The target is YgiN, a small bacterial quinol monooxygenase, and the binder is a nanobody, a single antibody domain that reaches its target mainly through three loops, CDR1 to CDR3. Every structure here is predicted, and every verdict on binding is inferred from those predictions; nothing has been measured, so whether any of these designs really binds is unknown.

Target sequence: MKTEISVVAALKAAPGMEAALEAVIRPCVEASRKEAGNISYVAHRDVNEPGRYVFVERWASREALAAHEQEPHFKALVAGVAGKVDGPLSVSILSALD

Starting nanobody: QVQLQESGGGLVQAGGSLRLSCAASGRSISRDPLGWYRQAPGKERELVATIDAGGITNYADSVRGRFTIARDNAKNTVYLQMNSLNPEDTAVYYCNAFLYDPRRRSLSSYWGQGTQVTVSS

Numbering simply counts along each chain, so the nanobody's numbers don't follow an antibody scheme.

In the starting model, CDR3 does most of the work. F98 rests on the target's V78, V81 and A82, and Y100 also meets V78. R105 forms a salt bridge with the target's E69 and touches I93. L107 packs against L89 and pairs with it backbone to backbone. S109 does two jobs: its side chain hydrogen-bonds to the backbone of V85 and packs there, while its own backbone bonds to that of G87. The framework helps too: Y37 sits on G83, R45 on M17, and W111 covers A14, G83 and D86 while its side chain hydrogen-bonds to the backbone of V85.

Each variant below starts from the best design so far, and a substitution is kept only if the predictions favor it over that design.

The first variant changes one CDR3 residue, S109→I. Introducing it is predicted to lower binding to the target, so serine stays. Serine's side chain holds the backbone of the target's V85, and the model finds no dependable placement for the isoleucine. A likely reason is that isoleucine is bulkier and has no polar group with which to replace that hydrogen bond.

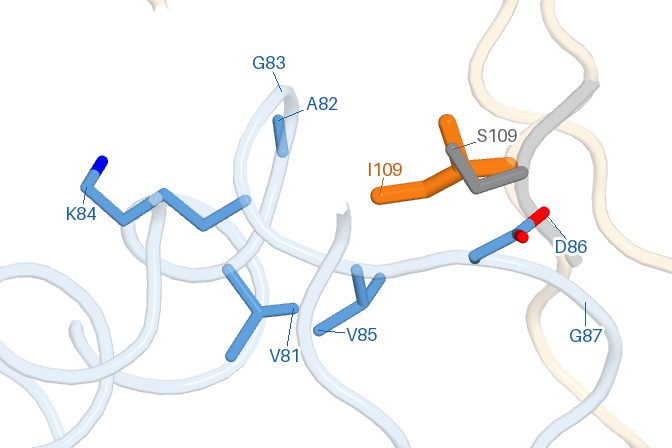
S109→I, laid onto the earlier design's pose, with the old side chain gray, the new one orange and target residues V81, A82, G83, K84, V85, D86 and G87 blue. Here and below, any dashes link polar atoms that lie close in one sampled model; only those that persist from model to model count as bonds in the text.

The next variant puts a long, charged side chain at the same place, S109→R. If it is introduced, the predicted verdict for binding is a large impairment, and the best design so far is unchanged. Arginine can form hydrogen bonds, but the model no longer settles on a clear arrangement at the target's V85 and G87. The spot probably has little room for so much extra length and charge.

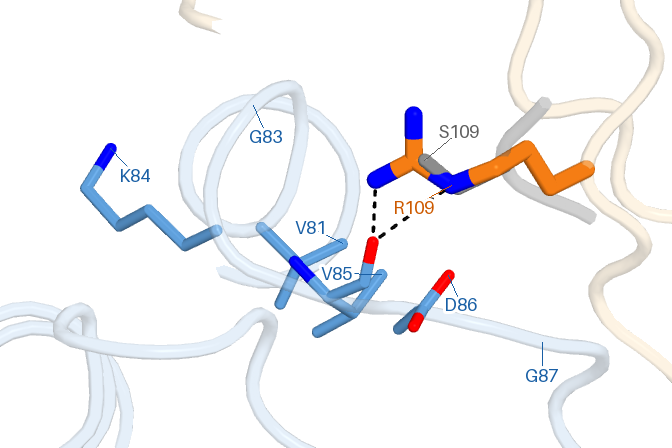
S109→R beside target residues V81, G83, K84, V85, D86 and G87.

Here two neighbors in CDR3 change together, S108→F plus S109→H. Predicted binding to the target under this pair is badly impaired, and both serines remain. S108 only grazes the target's G87 and P88, whereas S109 makes the bonds to V85 and G87; neither replacement gets a trustworthy position. Two small side chains become two large rings, which may crowd this stretch, though the pair can't show which one matters more.

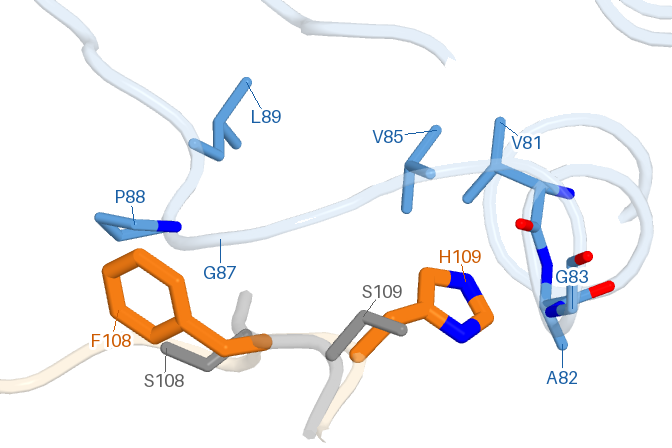
S108→F and S109→H, laid onto the earlier design's pose, near target residues V81, A82, G83, V85, G87, P88 and L89.

The next pair is L107→M plus S109→K. From what the model says, it likely diminishes binding by a wide margin, so it isn't carried forward. L107 packs on the target's L89, and methionine is also nonpolar, so that swap looks mild on paper. Lysine in place of the small S109 is the more drastic change and may be the costlier one, but the two weren't separated, and neither contact can be read with confidence in the variant.

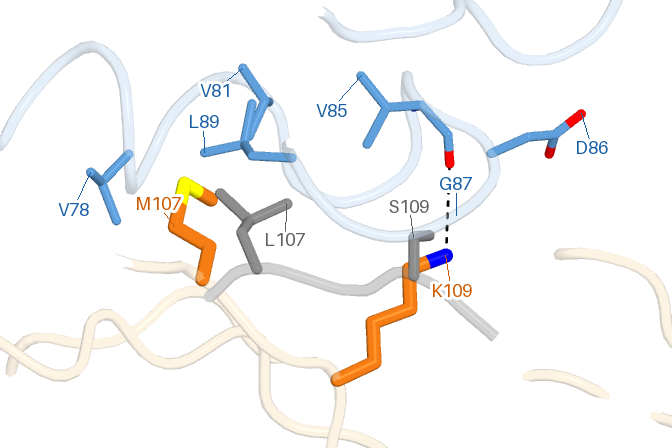
L107→M and S109→K with target residues V78, V81, V85, D86, G87 and L89.

S108→D plus S109→G comes next, adding a negative charge at one position and removing a side chain at the other. Scored by prediction, the verdict is a loss, and the serines are retained. Glycine has no side chain with which to make the hydrogen bond S109 gives to the target's V85, which plausibly contributes. The aspartate's share is unknown, since the contacts of the pair aren't resolved.

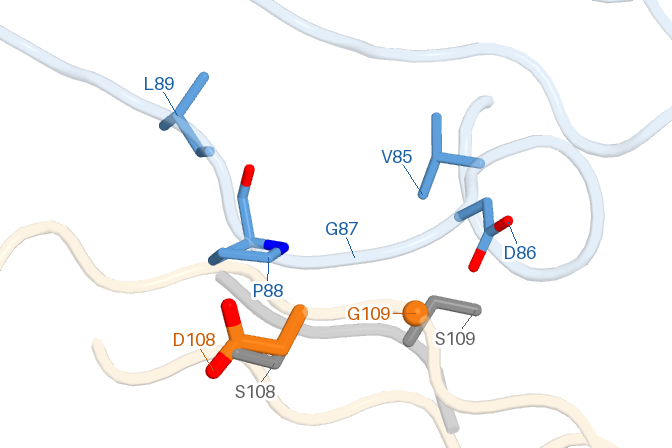
S108→D and S109→G facing target residues V85, D86, G87, P88 and L89.

The following variant alters the other end of CDR3, with F98→N plus Y100→P. Engagement of the target is predicted to wane sharply, and the best design so far keeps both aromatics. F98 covers the target's V78, V81 and A82, and Y100 adds to the cover on V78. The substitutions remove both aromatic rings from a greasy patch, a likely reason for the drop, although the model gives no firm pose for either new residue.

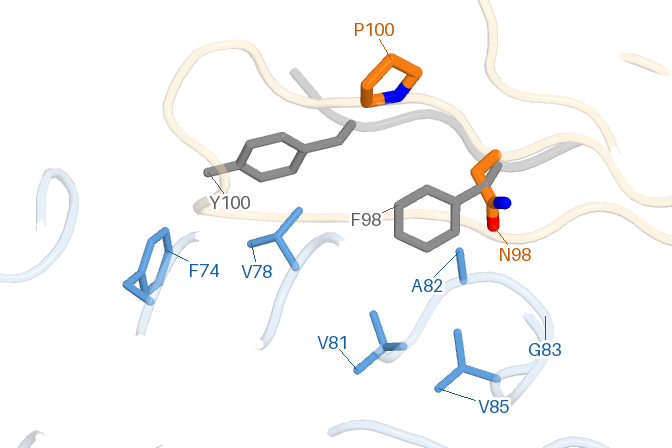
F98→N and Y100→P, laid onto the earlier design's pose, around target residues F74, V78, V81, A82, G83 and V85.

Y100→I tests that second position alone. Introducing it is predicted to lower binding to the target, and tyrosine stays. Isoleucine is nonpolar and could in principle suit the target's V78, yet its placement is uncertain. Greasiness alone doesn't seem to be enough here; tyrosine's broad ring, its hydroxyl, or both may matter.

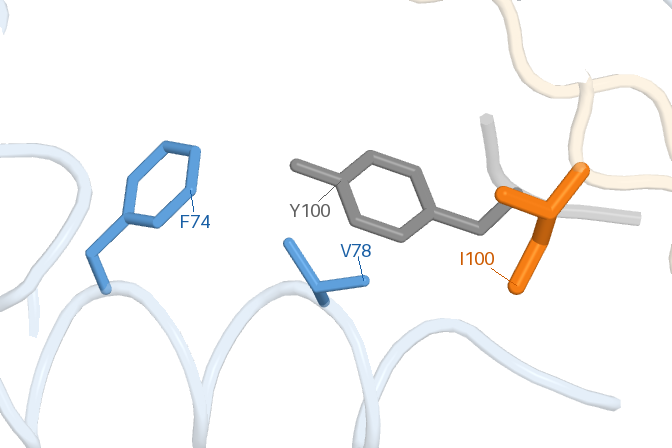
Y100→I with target residues F74 and V78.

The next variant combines F98→R with S108→G. If the two are introduced, the predicted verdict for binding is a severe impairment, and neither is kept. F98 sits on the target's V78, V81 and A82, while S108 has only a glancing contact with G87 and P88. A charged arginine is a poor match for that nonpolar patch, so it is the likelier culprit, but the pair doesn't prove it, and the new contacts can't be pinned down.

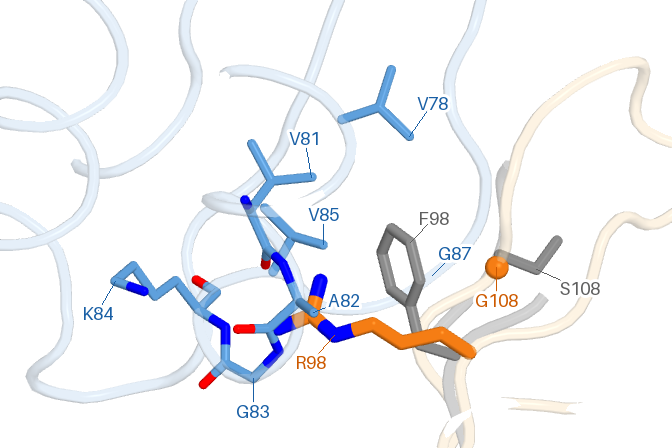
F98→R and S108→G, laid onto the earlier design's pose, near target residues V78, V81, A82, G83, K84, V85 and G87.

N58→E plus R104→P changes one residue in CDR2 and one in CDR3. Predicted binding to the target under this pair is impaired, so the best design so far stands. Neither original residue holds a steady contact with the target, and neither replacement has a reliable pose. The contacts therefore don't explain the result. It does show that a residue away from the interface isn't automatically free to change.

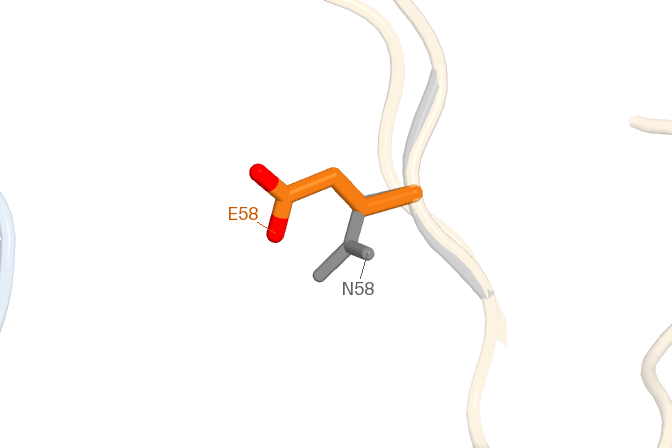
N58→E, laid onto the earlier design's pose, with no target residue close enough to be drawn.

L107→K plus S109→N returns to the far end of CDR3. From what the model says, this pair likely diminishes binding heavily, and leucine and serine both remain. L107 packs on the target's L89, and lysine's charge is a poor replacement for a nonpolar side chain there. Asparagine is polar like serine but larger, and it too ends up without a settled position, so the blame can't be divided.

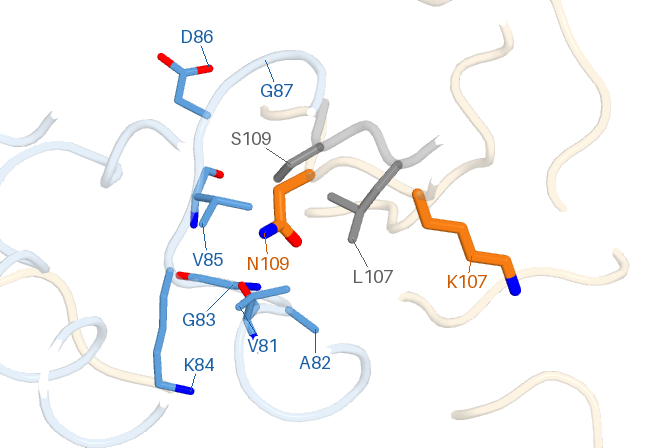
L107→K and S109→N, laid onto the earlier design's pose, by target residues V81, A82, G83, K84, V85, D86 and G87.

Next come two modest-looking CDR3 substitutions, N96→D plus S108→N. Scored by prediction, the verdict is a loss, and the original residues stay. N96 lightly touches the target's G83, and S108 does much the same at G87 and P88. With such slight contacts at the outset and no clear ones afterward, the interface offers no good explanation.

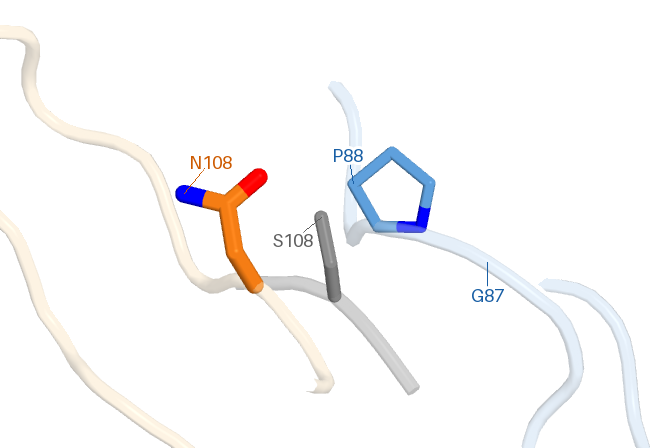
S108→N with target residues G87 and P88.

F98→H changes the main aromatic contact by itself. Engagement of the target is predicted to wane, and phenylalanine is kept. Histidine is still a ring, but a smaller and more polar one, probably less at home against the target's V78, V81 and A82. The model doesn't place it securely.

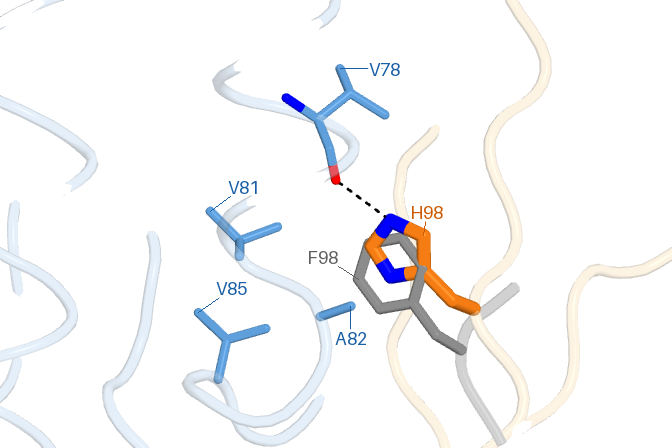
F98→H beside target residues V78, V81, A82 and V85.

D32→Y in CDR1 plus P102→G in CDR3 is the next variant. Introducing the pair is predicted to raise binding to the target, so both substitutions are carried forward into a new best design so far. Neither position has a steady contact with the target before or after. The one listed gain is indirect: S109 now also packs on the target's D86. That is little to explain the improvement, and the pair doesn't reveal which substitution helps.

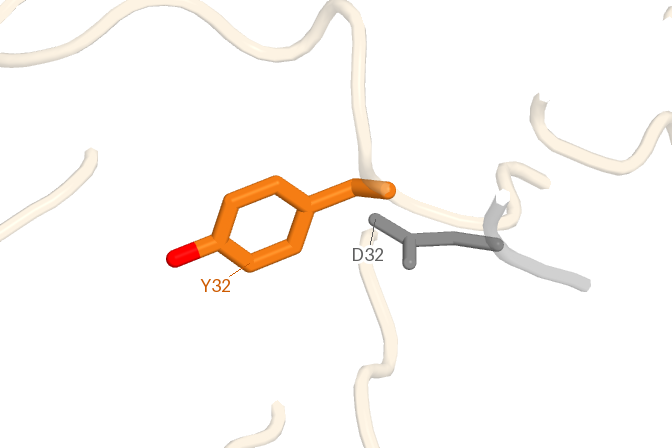
D32→Y, with no target residue close enough to be drawn.

Built on that design, the next variant carries F98→I plus L107→F. If they are introduced, the predicted verdict for binding is a large impairment, and the best design so far keeps its residues. There, F98 packs on the target's V81 and A82, and L107 on L89. Both replacements are nonpolar, so polarity can't be the problem; a mismatch in size and shape is a reasonable guess, with no definite pose to confirm it.

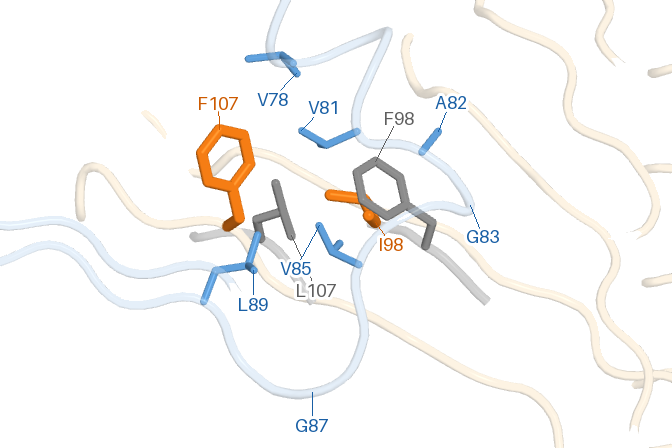
F98→I and L107→F around target residues V78, V81, A82, G83, V85, G87 and L89.

F98→Y plus R105→S follows. Predicted binding to the target under this pair is impaired, and neither substitution is kept, though this time the contacts are readable. Y98 still packs on the target's V81 and A82, and its side chain gains a hydrogen bond to the backbone of V78. Y100 also reaches F74, and the nanobody's E44 reaches M17. Against that, S105 keeps only a hydrogen bond to E69, losing arginine's salt bridge and its packing on I93, while S109 lets go of D86 and W111 of A14. The lost charge pairing is a plausible cause, even though R105 also sits near the target's like-charged R62.

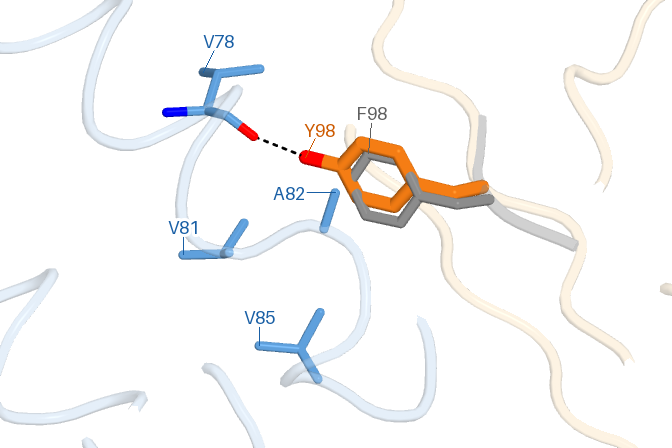
F98→Y with target residues V78, V81, A82 and V85.

P33→L changes a CDR1 residue that has no steady contact with the target. From what the model says, it likely enhances binding by a wide margin, so leucine joins the best design so far. L33 lightly touches the target's A82, a natural partner for a nonpolar side chain, and Y100 now packs on F74 as well as V78. S109 loses its contact with D86. These shifts are small beside the predicted gain, so they probably explain only part of it.

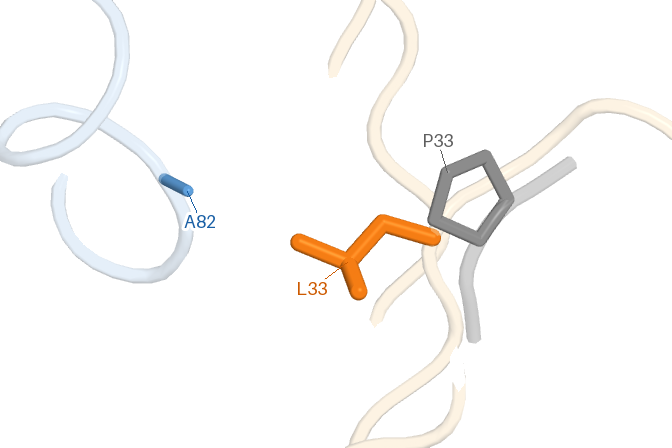
P33→L with target residue A82.

S109→Y puts a large aromatic side chain where the small serine sits. Scored by prediction, the verdict is a heavy loss, and serine stays. Tyrosine has a hydroxyl, as serine does, but carries it on a bulky ring, and the model can't place it with confidence against the target's V85 and G87. Size is the likely obstacle.

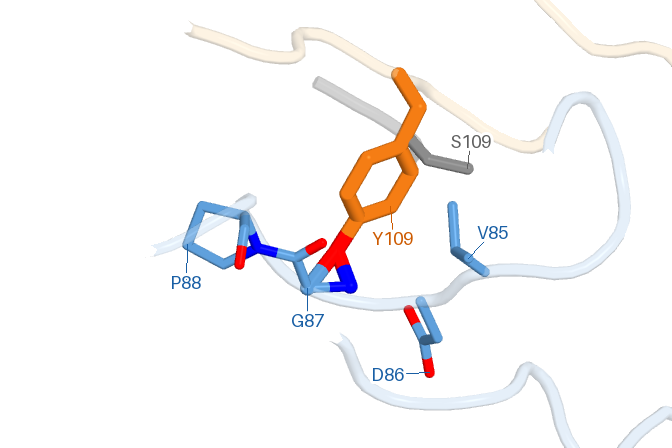
S109→Y beside target residues V85, D86, G87 and P88.

The best design overall is therefore the starting nanobody with D32→Y, P102→G and P33→L, predicted to bind far better than the start.

Final nanobody: QVQLQESGGGLVQAGGSLRLSCAASGRSISRYLLGWYRQAPGKERELVATIDAGGITNYADSVRGRFTIARDNAKNTVYLQMNSLNPEDTAVYYCNAFLYDGRRRSLSSYWGQGTQVTVSS

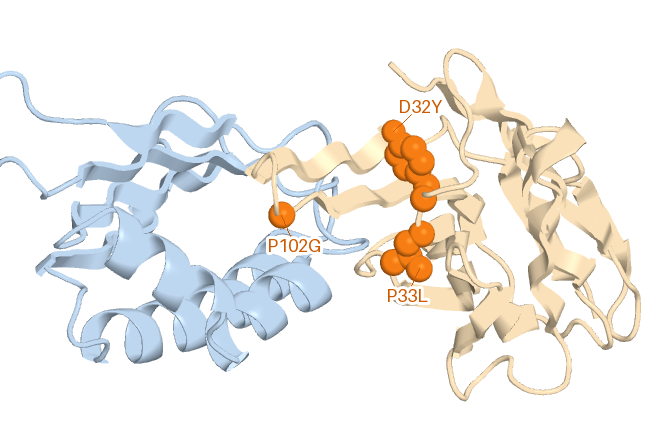
The whole final complex, with the target pale blue, the nanobody pale orange and the side chains that differ from the start shown as orange spheres.

What the predictions favor for this target is a CDR3 with distinct jobs along its length. Position 98 wants phenylalanine against the target's V81 and A82: histidine alone is predicted to be worse, and asparagine, arginine, isoleucine and tyrosine all appear in losing pairs. Position 100 favors tyrosine, which meets V78 and, in the final model, F74; isoleucine alone doesn't replace it.

Position 105 seems to want a positive charge for E69, though its only test came alongside a change at 98. Position 107 appears to suit leucine against L89, with the same caution, since methionine, lysine and phenylalanine were all tried in pairs. Position 109 gives the most consistent lesson: keep serine, small and able to hydrogen-bond to the backbone of V85. Isoleucine, arginine and tyrosine each lose on their own, and histidine, lysine, glycine and asparagine lose in pairs. The framework residues Y37, R45 and W111 complete the modelled interface, but no variant tests them.

So avoid bulk or charge at 109, and avoid polar or charged replacements at 98. Don't treat residues with little or no contact as free to change, either. The changes at 58 and 104 are predicted to hurt, while those at 32 and 102, and the single change at 33, are predicted to help. In CDR1, a nonpolar leucine at 33, near the target's A82, is the clearest single gain the predictions offer.